The target is a secreted protein, represented here by a chain that may be just one of its domains. The site addressed by a 65-residue helical minibinder combined the surface of several strands with neighbouring loops.

Target sequence: MRKLLKGLLFAFVSQGALAASNATYLSCPGVDKRADDLVVVLDQQAGTASLQSGKSGEGLNFVSPASFGPKEVMWRYQSDRYPRKFSVDRVSLVLKVETTSTMTDKVYVESSTCTIVKPPSGAKF

Starting binder: DTAEEIVDELIFMFEQFFNDQEDAIERSEGSSREKKRRKRFLERLYRRYERILKRLKERVRRQSQ

Predicted structure:
Amino acid sequence: MRKLLKGLLFAFVSQGALAASNATYLSCPGVDKRADDLVVVLDQQAGTASLQSGKSGEGLNFVSPASFGPKEVMWRYQSDRYPRKFSVDRVSLVLKVETTSTMTDKVYVESSTCTIVKPPSGAKF
Amino acid sequence: DTAEEIVDELIFMFEQFFNDQEDAIERSEGSSREKKRRKRFLERLYRRYERILKRLKERVRRQSQ
């Protein structure tokens, strides 16, 4: 039934497009005390998560493809020495950062609650 | 084993320390060439201490067996 397959594709398109017209900005100062200015930008339309901090390096300043699931948004920082996995719970707004030690394979978890904030005023143009 | 746990914590603190040093280099004032040179030196130190710490962890693991 080829007509049923076309209907499924139509349903998928309509589900994804409208919810992501505006990116969500989260202030997440509690995850890393050295980066108390951390902002997470979740852009469901683009399928990305970005991290920004003027007080950190590449590990908290990057853009990544993200998985926008029903309960959480997840993404990774790829690194040979300091790999990280991030998630934001859609309800609690808890940001979880899992860092894997490449020497021991132990996973260390930092988490903190974020707050939704307005985009930076510098985005006027 | 407590000794193994202490070594694992030391290793993670070391990994965090080197990440913090790399961040400091990236945020410092200086040319891209200077930052690249400092990051290469940091990488060589990291690999040297990584080898030492892995040997220490293996020794401690064997002694607790």

All structures and binding effects described here were computed, and would need to be confirmed by experiment.

In the starting model, the binder's first helix ran from the target's Lys106 and Tyr108, past Ser101 and Tyr82, to Arg34 and the Lys55–Gly59 loop. Its second helix met the target's Arg81, Met103 and Thr104. Each mutant was made from the running best, initially the starting binder, and compared with it.

The first mutant, Ile25→Val, was predicted to bind more weakly. Neither side chain at this first-helix position touched the target steadily, so direct contacts did not explain the result. The binder's Asp23 and Glu26 lost hydrogen bonds to the target's Ser56 and Glu58, perhaps because the smaller residue subtly altered how the helix sat.

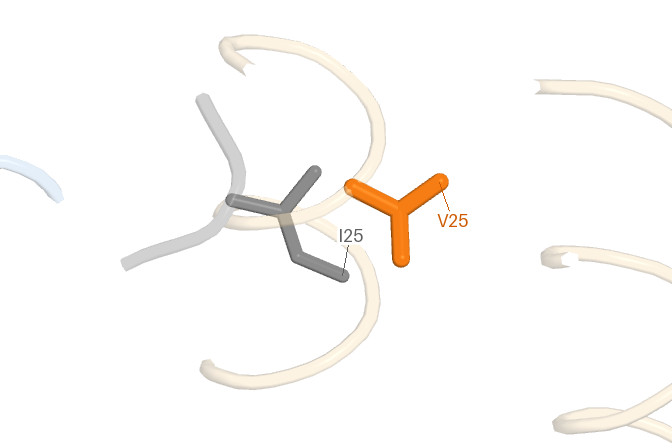
Ile25→Val, with no target residue near enough to draw; close-ups show the old side chain in gray, the new in orange and target residues in blue. Each close-up shows one of several predicted models, with close polar atoms joined by dashes; the text follows the consensus of the predictions, so the two can differ.

Asp23→Leu left predicted binding about the same. Aspartate had hydrogen-bonded to the target's Ser56 and the Gly57 backbone, whereas leucine lay against Glu58 and Tyr77. The new packing may have offset the lost polar bonds, but the mutation was not kept.

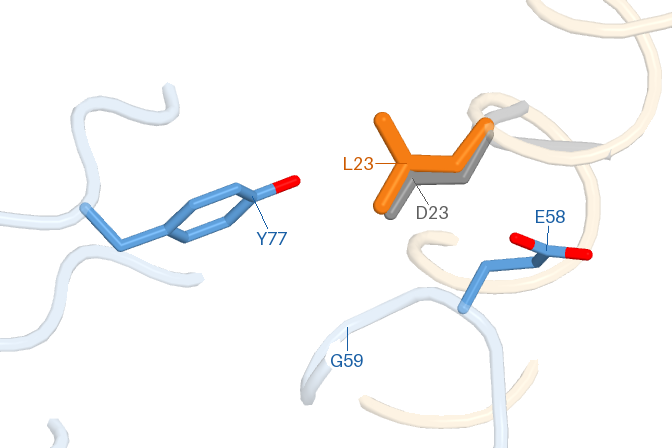
Asp23→Leu beside the target's Glu58, Gly59 and Tyr77, with the old binder laid onto the new pose.

Combining Asp23→Glu with Glu26→Gln gave a poorer predicted binder. The longer acid at 23 exchanged the target's Ser56 and Gly57 for a hydrogen bond to Tyr77. Gln26 removed a charge that had sat close to the target's like-charged Glu58, but also gave up the bond to that residue's backbone. Both thus let go of the loop, and their effects could not be separated.

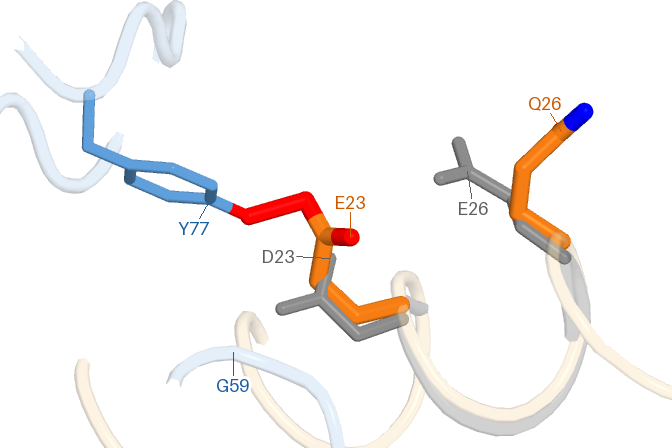
Asp23→Glu and Glu26→Gln with the target's Gly59 and Tyr77, the old binder superposed on the new pose.

With Glu15→Phe, the modelled interface deteriorated sharply. Glutamate had hydrogen-bonded to the target's Ser101 and the backbone of Thr102, which a phenyl ring cannot do. The mutant could not be placed on the target with confidence.

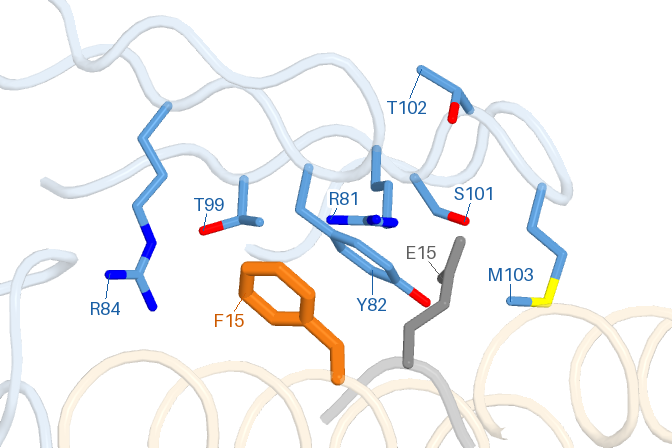
Glu15→Phe among the target's Tyr82, Ser101, Thr102 and Met103.

Glu43→Met and Glu50→Gln, made together in the second helix, were predicted to tighten binding. Methionine replaced a salt bridge to the target's Arg81 with packing, while glutamine rested on Met103 as glutamate had. The binder's Glu15 also gained a hydrogen bond to the target's Thr102. A neutral residue may have suited the nonpolar Met103, but neither mutation was tested alone. The pair became the running best.

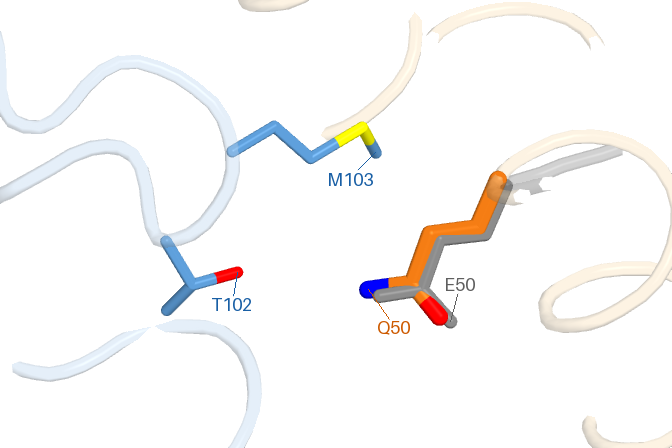
Glu50→Gln next to the target's Thr102 and Met103.

Tried on this new background, Glu15→Phe again had a strongly negative predicted effect. The glutamate it removed had been bonded to the target's Ser101 and Thr102 and nestled against Tyr82 and Met103. Once more no reliable pose emerged, suggesting that aromatic bulk was no substitute for those bonds.

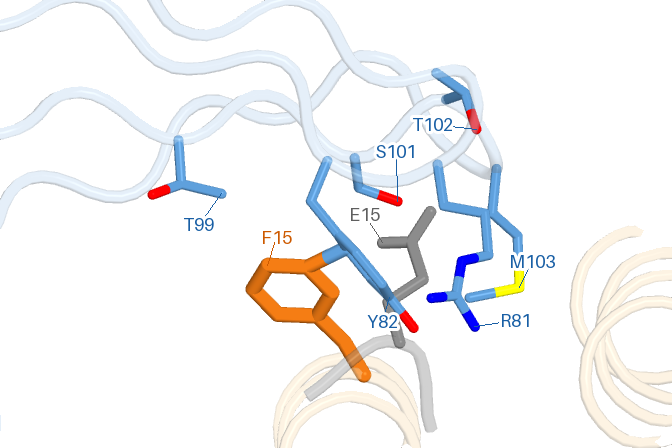
Glu15→Phe surrounded by the target's Tyr82, Thr99, Ser101, Thr102 and Met103.

Asn19→Leu was predicted to bind much more weakly. Leucine leaned on the target's Tyr82 just as asparagine had, but the binder's Glu15 lost its hydrogen bonds to Thr102, and its Phe12 slipped off Thr99. The hydrophobic replacement apparently disturbed contacts one and two helical turns away.

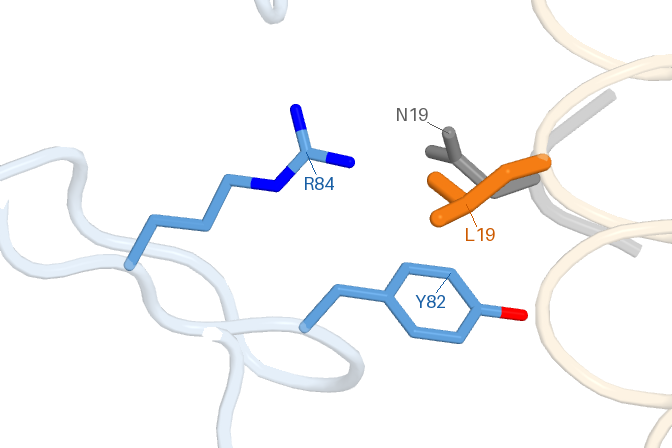
Asn19→Leu near the target's Tyr82 and Arg84.

The double mutant Asn19→Asp, Arg27→Asn was a far poorer predicted binder. Asn19 had touched the target's Tyr82, while Arg27 had lain along Lys55 and Ser56 and hydrogen-bonded to the Lys55 backbone. A short asparagine might not reach that loop, but with no dependable model of the complex, neither mutation could be singled out.

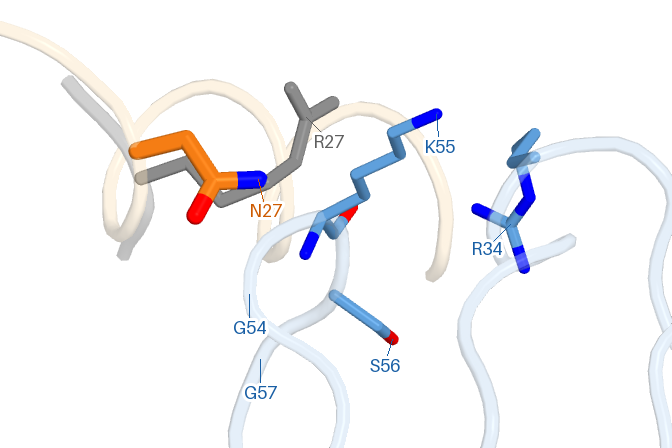
Arg27→Asn with the target's Arg34 and Gly54–Gly57 loop segment.

The modelled interface improved with Met43→Asp. Where methionine had only packed against the target's Arg81, aspartate formed a salt bridge, as the original glutamate had done. Charge pairing evidently served this arginine better than nonpolar contact. Asp43 joined Gln50 in the running best.

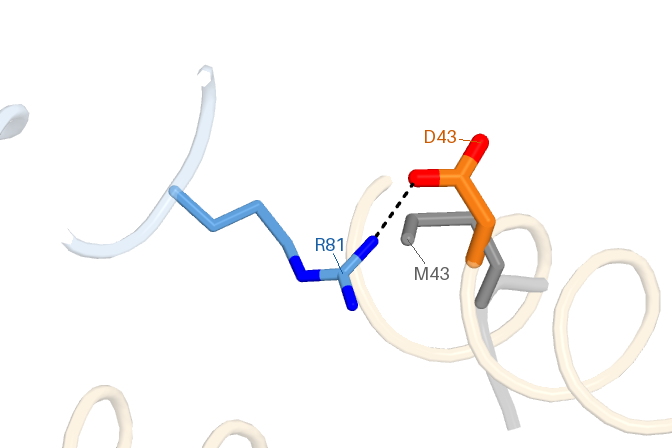
Met43→Asp facing the target's Arg81.

Phe12→Leu was expected to hurt binding. The ring had covered the target's Tyr82, Thr99 and Tyr108. Leucine kept the tyrosines but traded Thr99 for Ser101, and the binder's Glu9 lost its hydrogen bond to Tyr108. New bonds farther along the helix did not compensate, suggesting that this patch preferred a broad, flat side chain.

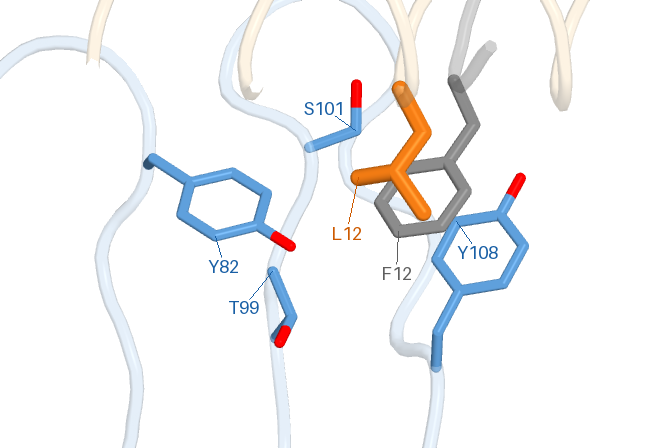
Phe12→Leu against the target's Tyr82, Thr99, Ser101 and Tyr108.

For Glu26→Gln with Lys57→Phe, the predicted effect was severely negative. The binder's Glu26 had engaged the target's Gly57 and Glu58, and its Lys57 had rested on Thr104 at the opposite end of the site. The mutant's placement was too uncertain to show which change mattered.

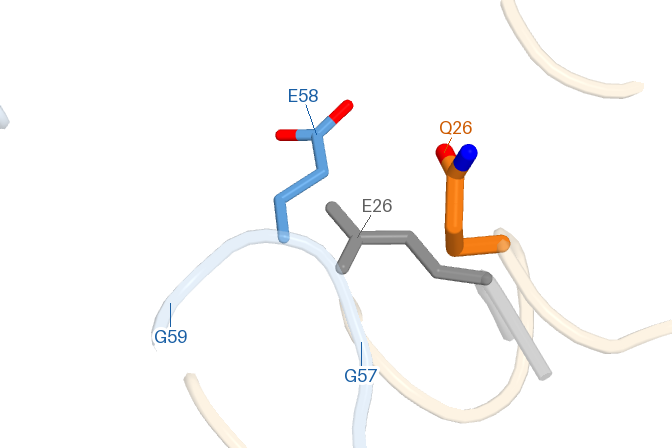
Glu26→Gln alongside the target's Gly57, Glu58 and Gly59.

Asp20→Ala together with Arg27→Tyr weakened predicted binding. Alanine could not keep the salt bridge to the target's Arg34 and only grazed it. Tyrosine shifted from the target's Lys55 and Ser56 to Gly54 and Lys55, bonding to the Gly54 backbone. The binder's Lys39 also lost its salt bridge to the target's Glu58. Any of these changes could have contributed.

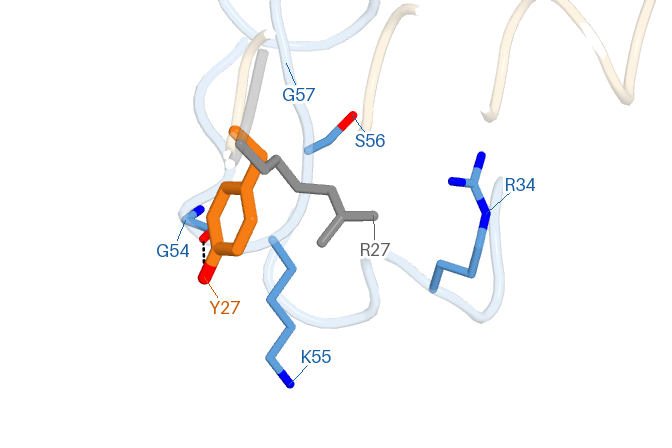
Arg27→Tyr by the target's Arg34, Gly54, Lys55 and Ser56.

Leu42→Ser made little difference to predicted binding and was not retained. Leucine had merely brushed the target's Arg81, and serine made no lasting contact, as befits a position at the rim of the interface.

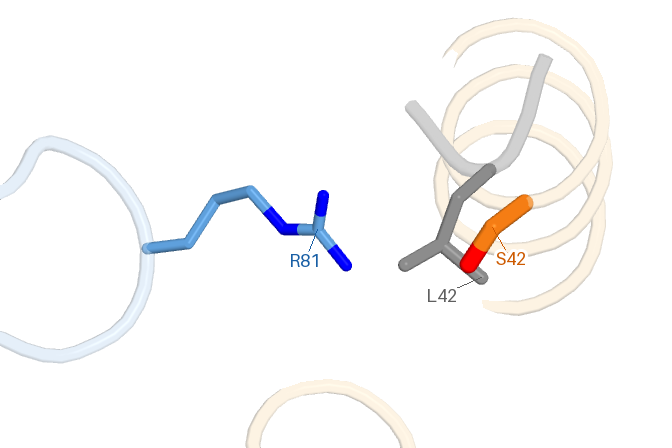
Leu42→Ser near the target's Arg81.

Gln16→Leu plus Lys57→Leu was expected to hurt greatly. These binder residues had packed on the target's Tyr82 and Thr104, respectively. Making both hydrophobic left no trustworthy pose, and the earlier contacts did not reveal why.

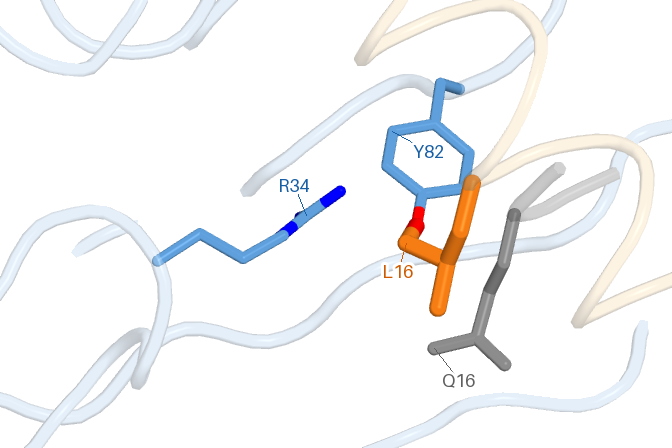
Gln16→Leu with the target's Arg34 and Tyr82.

Asp20→Asn was about as good a predicted binder as the running best, which stayed in place. The salt bridge to the target's Arg34 became a hydrogen bond, and the packing remained. A neutral polar partner seemed sufficient here.

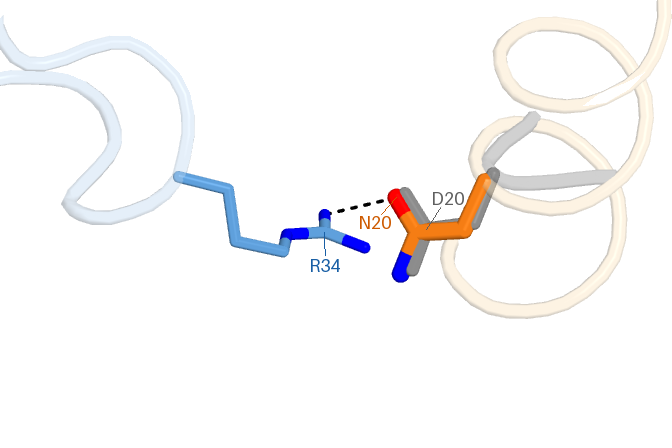
Asp20→Asn beside the target's Arg34.

Phe12→Val caused a steep deterioration of the modelled interface, with no convincing bound arrangement. Valine was probably too short to span the target's Tyr82, Thr99 and Tyr108. From phenylalanine through leucine to valine, predicted binding fell as the side chain shrank.

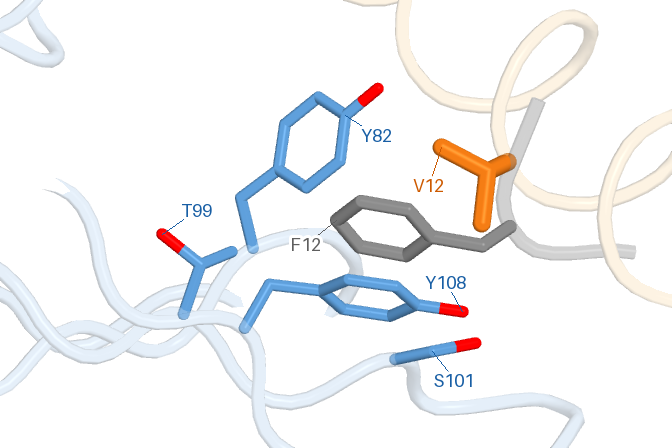
Phe12→Val over the target's Tyr82, Thr99, Ser101 and Tyr108.

The predicted effect of Tyr46→Trp was roughly neutral. Both rings packed on the target's Arg81 and Met103, although with tryptophan the binder's Phe14 lost touch with Met103. The larger ring offered no apparent net gain, and tyrosine stayed.

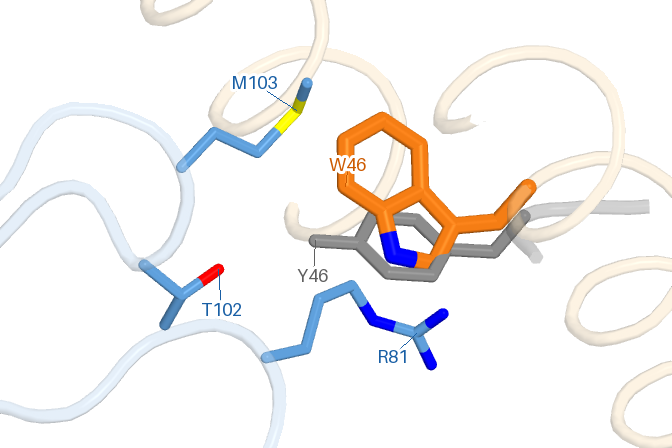
Tyr46→Trp with the target's Arg81, Thr102 and Met103.

Asn19→Asp, this time alone, was predicted to bind more tightly. Aspartate preserved the packing on the target's Tyr82 and added a salt bridge to Arg34, which probably outweighed the binder's Tyr46 leaving Met103. It entered the running best. This cast suspicion on Arg27→Asn in the earlier double mutant, although position 43 had also changed since then.

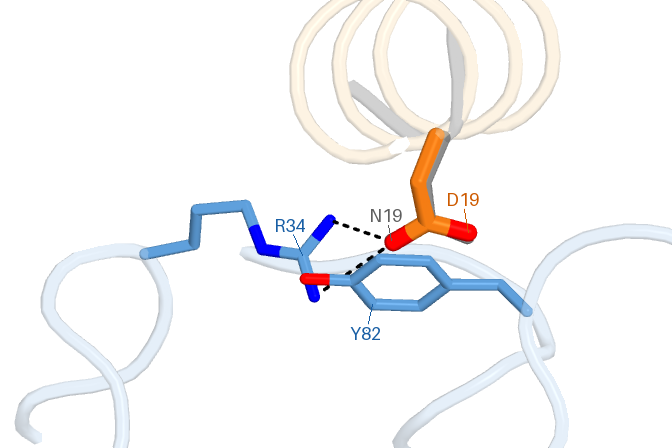
Asn19→Asp with the target's Arg34 and Tyr82.

Glu15→Arg was predicted to weaken binding drastically, and yielded no credible pose. It replaced the hydrogen-bond acceptor serving the target's Ser101 and Thr102 with a long, positive donor. As with phenylalanine, loss of the carboxylate and added bulk were both plausible causes.

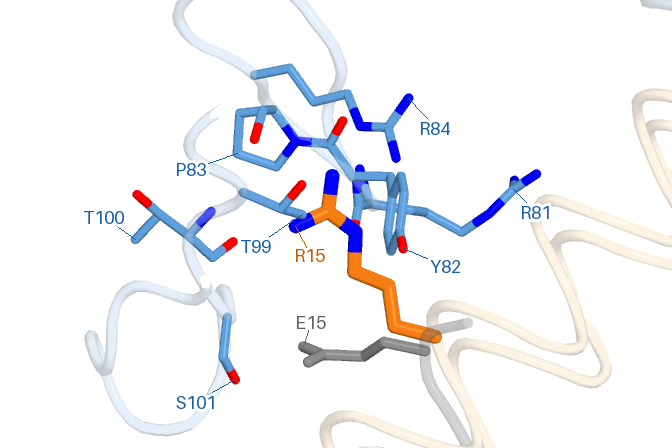
Glu15→Arg near the target's Arg81, Tyr82, Arg84 and Ser101, with the mutant laid onto the earlier design's pose.

The best design overall differed from the start by Asn19→Asp, Glu43→Asp and Glu50→Gln. It was a far better predicted binder, with a confidently modelled interface.

Final binder: DTAEEIVDELIFMFEQFFDDQEDAIERSEGSSREKKRRKRFLDRLYRRYQRILKRLKERVRRQSQ

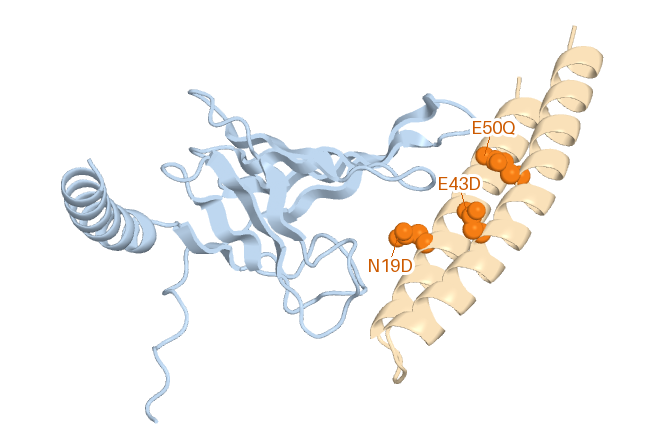
The final complex, with the target pale blue, the binder pale orange and side chains that differ from the start as orange spheres.

Against this target, the predictions favored a first helix anchored by two binder residues: a large aromatic, Phe12, across the target's Tyr82, Thr99 and Tyr108, and Glu15, accepting hydrogen bonds from Ser101 and Thr102. They also favored acids facing the target's arginines, with Asp19 at Arg34 and Asp43 at Arg81. Binder position 20 accepted aspartate or asparagine, position 46 either tyrosine or tryptophan, and positions 23 and 42 tolerated leucine and serine, respectively. Gln50 suited the models beside the target's Met103, though its own contribution was never isolated.

The predictions argued against shrinking the binder's Phe12 or Ile25, putting phenylalanine or arginine at 15, and putting leucine at 19. More tentatively, because they were changed only in pairs, the binder's Gln16, Glu26, Arg27 and Lys57 appeared best left in place.